Our target was the YdhG-like domain-containing protein from Mucilaginibacter, and the binder was a 63-residue minibinder.

Target sequence: MSAKKVKFETVDEYISAFPQTIRETLEKVRHTIQKTAPDALETISYQIPAFTYGRVMLYFAAYKNHYSLTIPHPGKVLETFKDELSVYDISKSTIRFPIDHPFPFDLLASISRFRMEECREK
Starting binder: GNKSFKELLTPEQYKQVKDFIEKQDGLDIDPFELTDEQFRGAIEEMKAKYPNAKIFAEVLKQQ

The predicted pose of the binder on its target:
Amino acid sequence: MSAKKVKFETVDEYISAFPQTIRETLEKVRHTIQKTAPDALETISYQIPAFTYGRVMLYFAAYKNHYSLTIPHPGKVLETFKDELSVYDISKSTIRFPIDHPFPFDLLASISRFRMEECREK
Amino acid sequence: GNKSFKELLTPEQYKQVKDFIEKQDGLDIDPFELTDEQFRGAIEEMKAKYPNAKIFAEVLKQQ
Repeated sequence: MSAKKVKFETVDEYISAFPQTIRETLEKVRHTIQKTAPDALETISYQIPAFTYGRVMLYFAAYKNHYSLTIPHPGKVLETFKDELSVYDISKSTIRFPIDHPFPFDLLASISRFRMEECREK
Repeated sequence: GNKSFKELLTPEQYKQVKDFIEKQDGLDIDPFELTDEQFRGAIEEMKAKYPNAKIFAEVLKQQ
């Protein structure tokens, strides 16, 4: 018997694979980015959600114990938001948000707005 | 033995996959944070996207 394969083609499909509480947070993350980066294109890359504008703005994902937001180089997001991000685990270009804490949607909005402007201007 | 797809990666293959993705797409995501199904799907997509990179085909052959 073949194992069930899960390949995501859309962000809707990705989000639908999670339990209700996680789905609600992921939809709010998605909505926040759509509002603050309306010209960005939504896609799936590396089997996780991504937003692009000429290049990748960011990736976001949910895992067992955290959400991740990845902001590929080049850019100044981690430097610019260093103080606000000091409470989170950061590895290179990825910020990890514990699932058992409230997700910081206002901070996400600020980061997304800043990053969208970076992608516009190069 | 009975190993998940990800458990078949050697430390060298893991480093190659991670380094390649970071170099090509600027992404430093840990492939082991994906489910086995997501990781396999990501590798299949990357094999199609970078057909000259041998690492993705090599990893898929271990299934």

Every structure and every binding outcome I describe was computed, not measured: each variant was judged on a predicted model of the complex and on how favorable its interface looked there.

The first variant carried two substitutions, I29F and G41Q. Ile29 sat in the loop between the binder's first two helices, and Gly41 sat in helix 2. The starting design had no settled predicted pose, so I can't tell you what either residue touched. Binding was evaluated for the pair, which was predicted to help, and both substitutions went into the template. In the new model Gln41 hydrogen-bonded to the backbone of the target's Val6 and lay against Lys7 and Gln47, while Phe29 had no lasting contact. Glycine has no side chain to offer, so Gln41 may have supplied useful polar contacts, but the two changes were never separated.

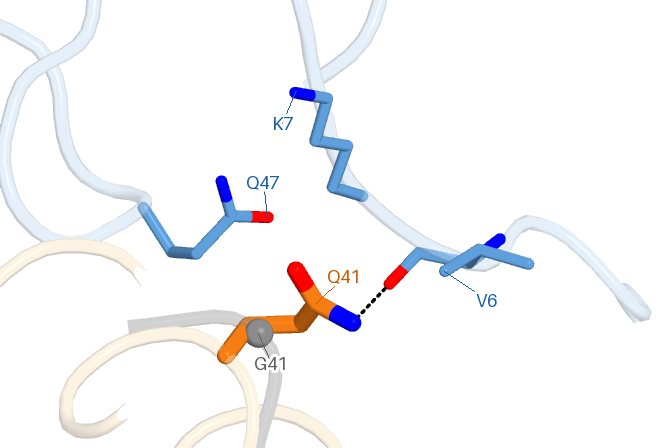
Close-up of G41Q, with the old residue in gray, the new side chain in orange and the target's Val6, Lys7 and Gln47 in blue. Each close-up shows one of several predicted models, with close polar atoms joined by dashes; only those that persist from model to model count as bonds in the text.

Next came E33Y, further along the same loop. In the template, Glu33 leaned on the target's Tyr63 and hydrogen-bonded to His66. Against the target, E33Y was predicted to make for an essentially unchanged binder, so the template stayed as it was. Tyr33 kept Tyr63, added Lys64 and hydrogen-bonded to that lysine's backbone. The binder also shifted: its Asp30 and Gln38 gained contacts, while the backbone of Asp25 lost a hydrogen bond to Tyr59. The likely reading is a trade, with an aromatic ring replacing the lost acid's interactions.

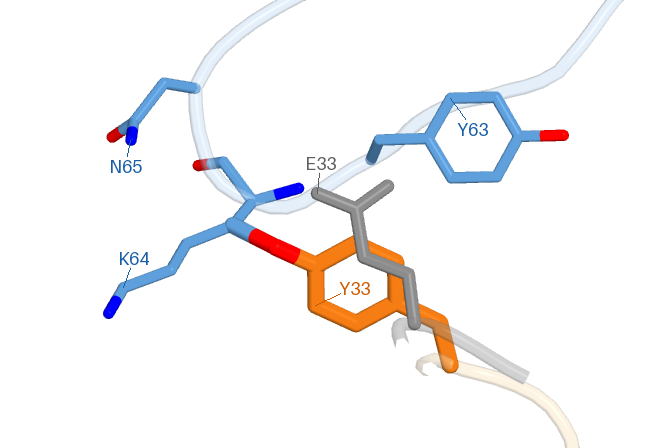
Close-up of E33Y, with the old binder laid onto the new pose and the target's Tyr63, Lys64 and Asn65 shown.

We then moved to helix 2 with E45Y. Glu45 had been busy: its side chain hydrogen-bonded to Ser45 of the target and to the backbone of Tyr46, and it packed against both residues. E45Y was predicted to be strongly unfavorable for binding, and the template was kept. The model no longer settled on a pose, so there were no new contacts to read. Tyrosine is bulkier than glutamate and has no carboxylate, so it probably could not stand in for that compact set of polar contacts.

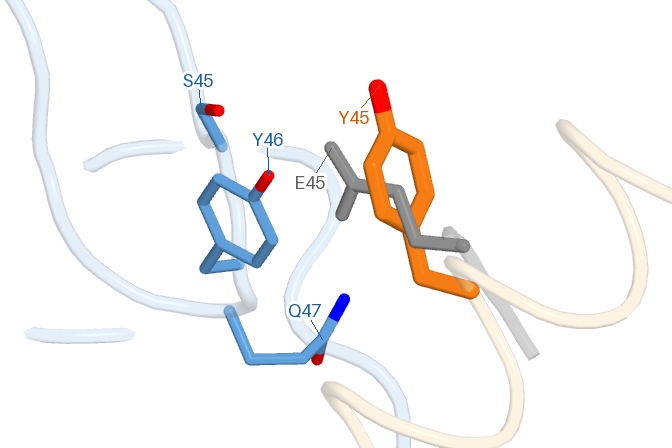
Close-up of E45Y, with the target's Ser45, Tyr46 and Gln47 shown.

L27Y took us back to the loop. Leu27 nestled among the target's Tyr46, Ile48, Tyr59 and Thr70, a mostly hydrophobic patch. The predicted affinity of the L27Y variant, set against the running best, came out behind, and leucine stayed. Tyr27 still touched Tyr46, Ile48 and Tyr59 but lost Thr70. Perhaps the larger ring, with its polar hydroxyl, fitted this patch less well than leucine did.

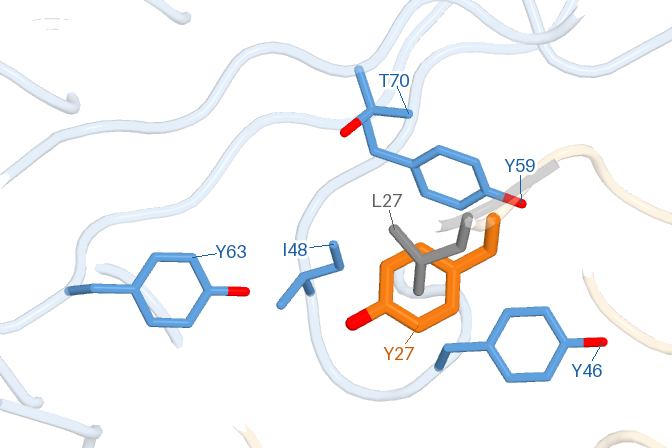
Close-up of L27Y, with the target's Tyr46, Ile48, Tyr59, Tyr63 and Thr70 shown.

The following variant paired E33Q with K49L. Glu33 still had its contact with Tyr63 and its hydrogen bond to His66; Lys49, near the end of helix 2, only grazed Ser45 and Tyr46. Binding was evaluated for the pair, which was predicted to hurt it, so neither substitution was kept. No reliable pose came back, and the two effects could not be separated. One possibility is that losing the charge at 33 weakened the link to His66, but Lys49 may have mattered too.

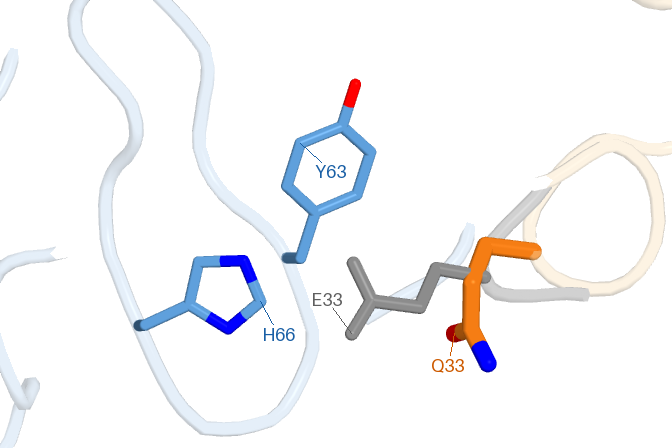
Close-up of E33Q, with the target's Tyr63 and His66 shown.

P31E was again in the loop. Pro31 had no lasting contact with the target, although a stretch of small polar residues, Ser91 to Thr94, belonged to the same site. Against the target, P31E was predicted to make for a much better binder, and it joined the template. Glu31 hydrogen-bonded to the side chains of Ser91, Ser93 and Thr94 and to the backbones of Lys92, Ser93 and Thr94. The pose shifted as well: Phe32 now packed on Tyr46 and Tyr59, and the backbone of Gly26 bonded to that of His73. A plausible reason is that glutamate could hydrogen-bond with this polar stretch where proline's side chain could not.

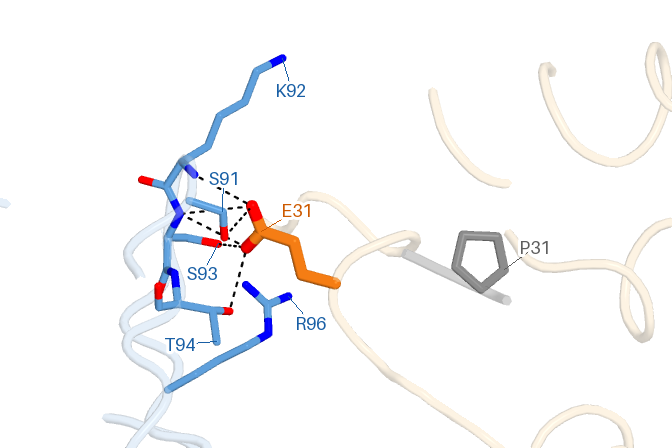
Close-up of P31E, with the old binder laid onto the new pose and the target's Ser91, Lys92, Ser93, Thr94 and Arg96 shown.

E37D shortened an acidic side chain in helix 2. Glu37 had made only light contact with the target's Lys5 and Val6. E37D was predicted to be neutral for binding, and Glu37 stayed. Asp37 packed on Val6, and the neighboring Gln38 picked up Phe8. The charge was the same and the old contacts were weak, so there was probably little to gain or lose.

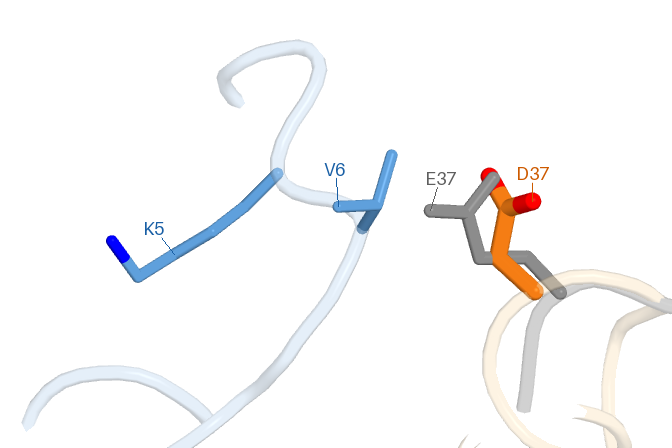
Close-up of E37D, with the target's Lys5 and Val6 shown.

Then I55V, in helix 3. Ile55 had no steady contact with the target. The predicted affinity of the I55V variant, set against the running best, came out even, and the template did not change. Val55 made no steady contact either, though Glu37 now packed on Lys5. Trimming one hydrophobic side chain slightly, away from the interface, would be expected to matter little.

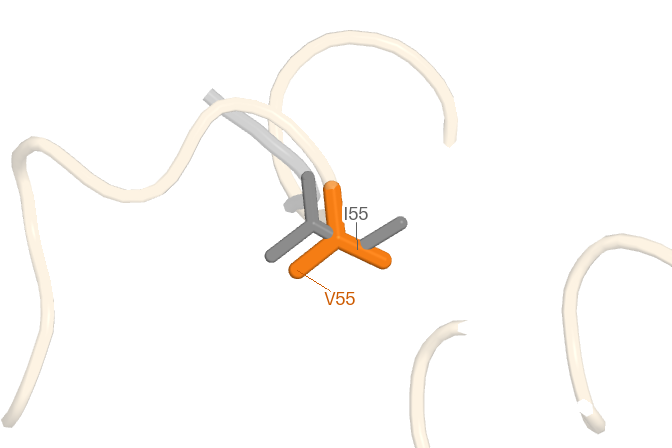
Close-up of I55V, where no target residue is close enough to be drawn.

F32Y added a single hydroxyl to a ring in the loop. Phe32 packed on the target's Tyr46, Tyr59 and Thr70. Binding was evaluated for F32Y, which was predicted to hurt it, so phenylalanine remained. Tyr32 did find a hydrogen bond to Thr70, and it touched Ile48, Ala61, Tyr63 and Ser68. But it gave up Tyr46 and Tyr59, and elsewhere the Gly26 bond to His73 and some of Glu31's contacts went too. My inference is that one new hydrogen bond did not pay for those losses.

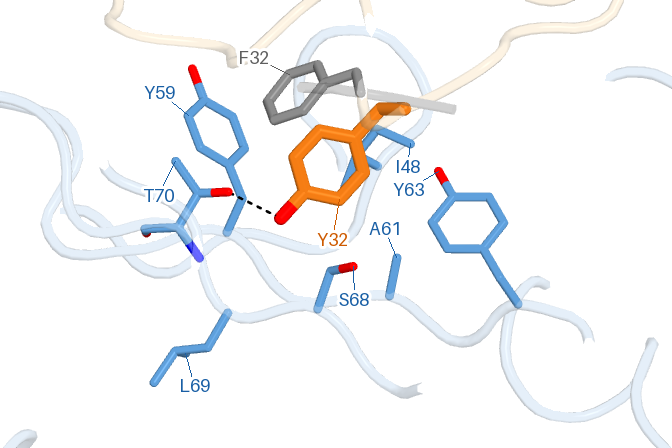
Close-up of F32Y, with the target's Ile48, Tyr59, Ala61, Tyr63, Ser68, Leu69 and Thr70 shown.

The next variant combined Q38E in helix 2 with Y50R in the loop after it. Gln38 packed on the target's Gln47 and hydrogen-bonded to its backbone; Tyr50 just brushed Tyr46. Against the target, the pair was predicted to make for a much worse binder, and the template was retained. Glu38 kept the packing but lost the hydrogen bond, and Arg50 had no steady contact. Leu34 also came away from Ile48. The lost hydrogen bond may have contributed, but nothing here separates the two substitutions.

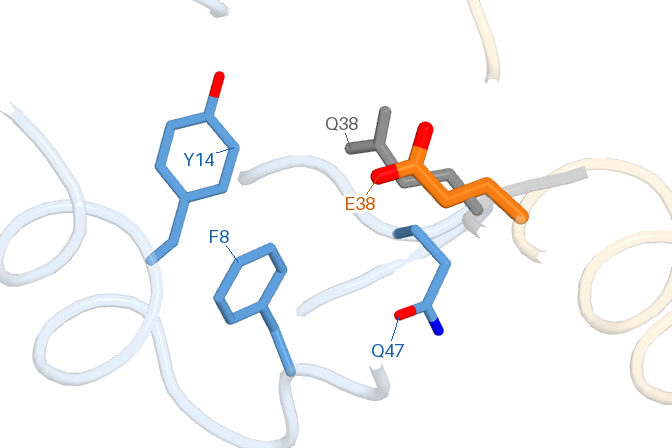
Close-up of Q38E, with the target's Phe8, Tyr14 and Gln47 shown.

We went back to the loop with F29A and E31Q together. Phe29 now packed on the target's Tyr46, and Glu31 held its network along Ser91 to Thr94. The pair was predicted to be strongly unfavorable for binding, and neither change was adopted. The binder shifted, Ala29 touched nothing steadily, and Gln31 made only glancing contacts. Phe32 also let go of Tyr59 and Thr70. Losing the ring at 29 was one candidate cause, and losing the charge at 31 was the other.

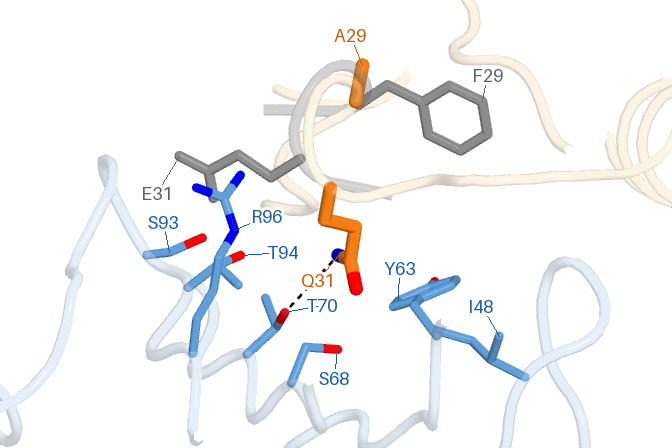
Close-up of E31Q and F29A, with the target's Ile48, Tyr63, Ser68, Thr70, Ser93, Thr94 and Arg96 shown.

So it was useful to see E31Q alone, starting from the same Glu31 network. The predicted affinity of this variant, set against the running best, came out even, and Glu31 stayed in the template. Gln31 hydrogen-bonded to Ser91 and Arg96 and still packed on Ser91 and Thr94. An uncharged polar side chain seemed able to serve here. That points to F29A, alone or in combination with E31Q, as the source of the previous variant's loss.

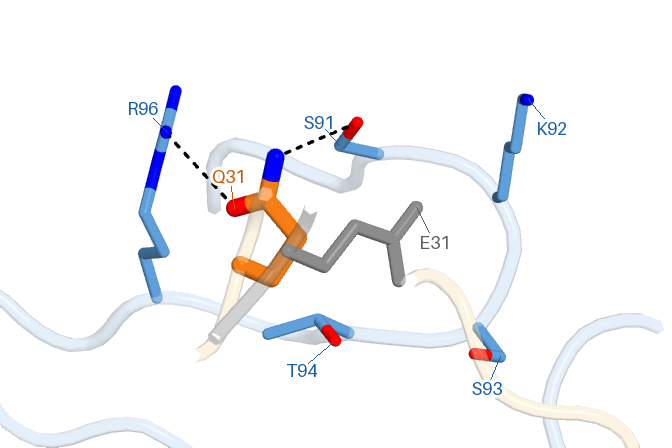
Close-up of E31Q, with the target's Ser91, Lys92, Ser93, Thr94 and Arg96 shown.

D28E lengthened an acid in the loop. Asp28 only skimmed the target's Lys92 and Ser93. Binding was evaluated for D28E, which was predicted to hurt it badly, so aspartate stayed. And yet Glu28 packed on Lys92 and formed a salt bridge with it. At the same time, Leu34 lost Ile48, and Glu45 lost its packing on Ser45 and Tyr46. Perhaps the new charge pair came at the expense of those contacts, though they hardly account for so large a drop.

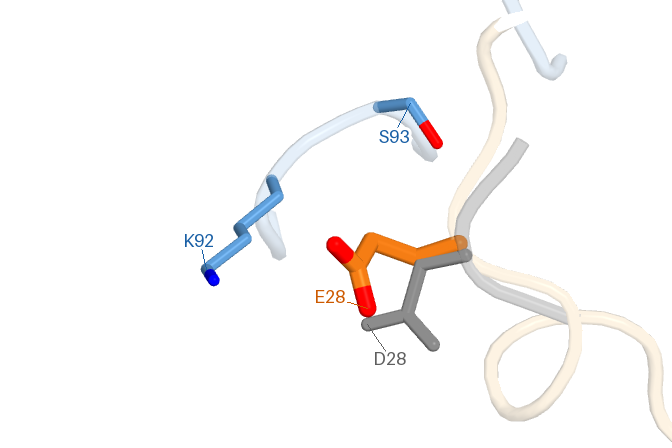
Close-up of D28E, with the target's Lys92 and Ser93 shown.

With L27M we returned to position 27, where Leu27 now packed on the target's Tyr46, Tyr59 and Pro72. Against the target, L27M was predicted to make for an unchanged binder, and leucine was kept. Met27 held both tyrosines but not Pro72, and Glu31 lost a hydrogen bond to the backbone of Thr94. Methionine is also hydrophobic and similar in size, which probably explains the tie.

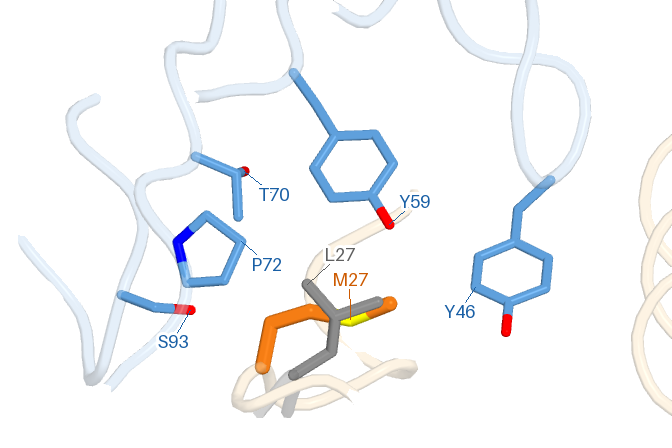
Close-up of L27M, with the target's Tyr46, Tyr59, Thr70, Pro72 and Ser93 shown.

A42L enlarged a small residue in helix 2. Ala42 packed on the target's Tyr46. A42L was predicted to be strongly unfavorable for binding, and alanine stayed. Leu42 still packed on Tyr46, but Phe29 lost that same tyrosine, and Glu31 lost some of its contacts with Ser91 and Lys92. The extra bulk may have crowded the neighbors around Tyr46.

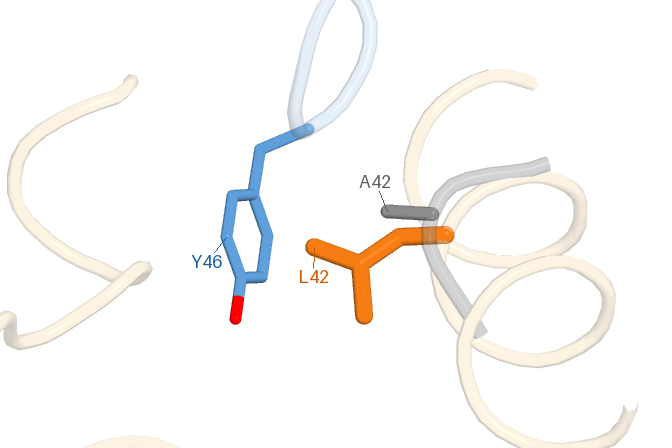
Close-up of A42L, with the target's Tyr46 shown.

The next pair was D28S in the loop and A57D in helix 3. Asp28 was still skimming Lys92 and Ser93, and Ala57 had no steady contact with the target. The predicted affinity of this variant, set against the running best, came out ahead, and both substitutions were carried forward. Ser28 touched the same two residues just as lightly, and Asp57 touched nothing steadily. Ile21, Glu31 and Glu37 each gained a contact, but the contacts don't really explain the gain, and the two changes were not tested apart.

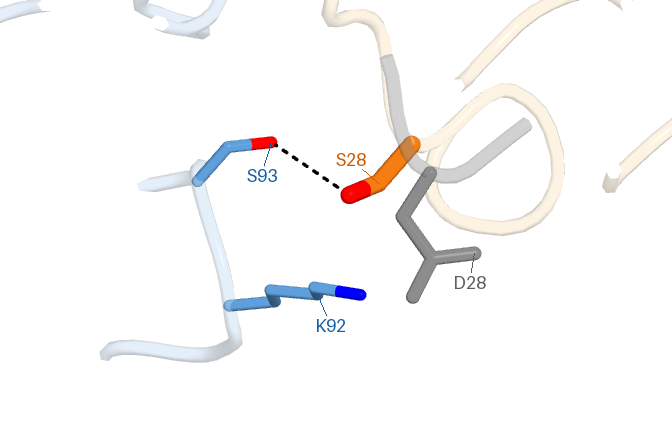
Close-up of D28S, with the target's Lys92 and Ser93 shown.

E37Y revisited helix 2, where Glu37 now packed on the target's Lys5. Binding was evaluated for E37Y, which was predicted to help, and tyrosine entered the template. Tyr37 spread over Lys5, Val6 and Lys7, and Gln38 hydrogen-bonded to the backbone of Val6. The larger aromatic side chain probably helped by covering more of this strip.

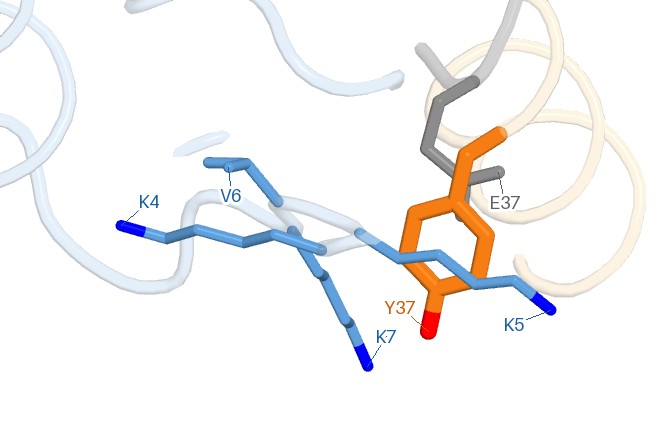
Close-up of E37Y, with the target's Lys4, Lys5, Val6 and Lys7 shown.

Finally, L27K put a charge where Leu27 packed on Tyr46 and Tyr59. Against the target, L27K was predicted to make for a much worse binder, and leucine stayed. No dependable pose emerged. A positive charge is a poor match for a hydrophobic contact with two aromatic residues, which is the likely reason.

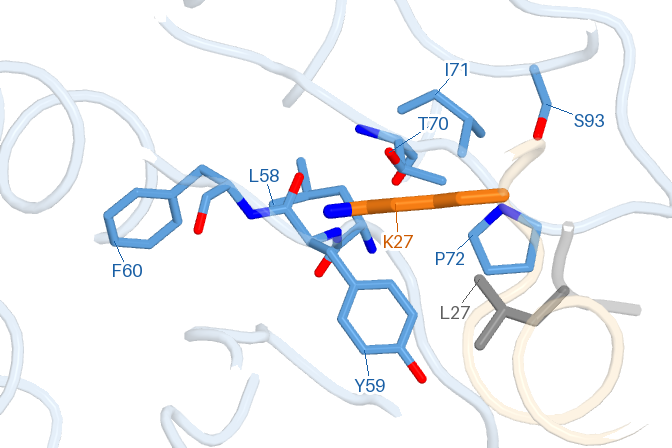
Close-up of L27K, with the variant laid onto the earlier design's pose and the target's Leu58, Tyr59, Phe60, Thr70, Ile71, Pro72 and Ser93 shown.

That left the E37Y variant as the overall best, predicted to be far better than the start. It carried I29F, G41Q, P31E, D28S, A57D and E37Y.

Final binder: GNKSFKELLTPEQYKQVKDFIEKQDGLSFDEFELTDYQFRQAIEEMKAKYPNAKIFDEVLKQQ

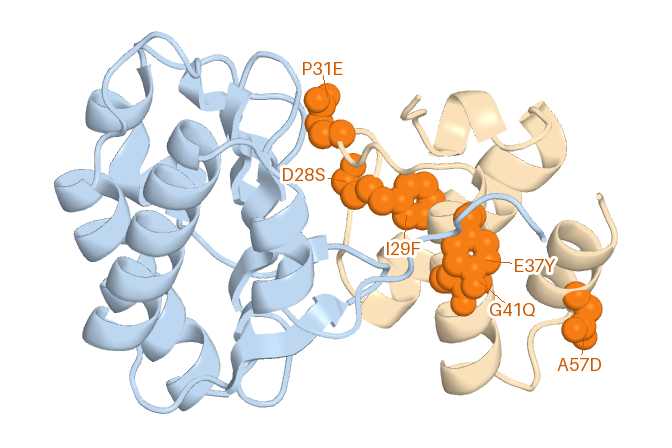
The whole final complex, with the target in pale blue, the binder in pale orange and the side chains that differ from the start as orange spheres.

So what does this target want from a binder? The predictions favor a hydrophobic center, with Leu27 and Phe32 set against the target's Tyr46, Ile48, Tyr59 and Thr70. At 27, methionine was tolerated, tyrosine was worse and lysine much worse; at 32, even one added hydroxyl cost something. Position 42 should stay small, and Phe29 looks worth keeping, though its removal was tested only alongside E31Q.

Around that center, the predictions favor polar side chains. Position 31 wants one that can hydrogen-bond along Ser91 to Thr94; glutamate and glutamine both served. Glu45 suits Ser45 and the backbone of Tyr46, and tyrosine should be avoided there. Along Lys5 to Lys7, a broad aromatic at 37 is favored, with Gln41 and Gln38 alongside, although the evidence for those two glutamines came from paired changes. At 28, avoid glutamate, even though it reaches Lys92; serine is acceptable, but its own contribution remains unproven. The broader lesson is that a new salt bridge or hydrogen bond is worth little, in these predictions, if the packing around it gives way.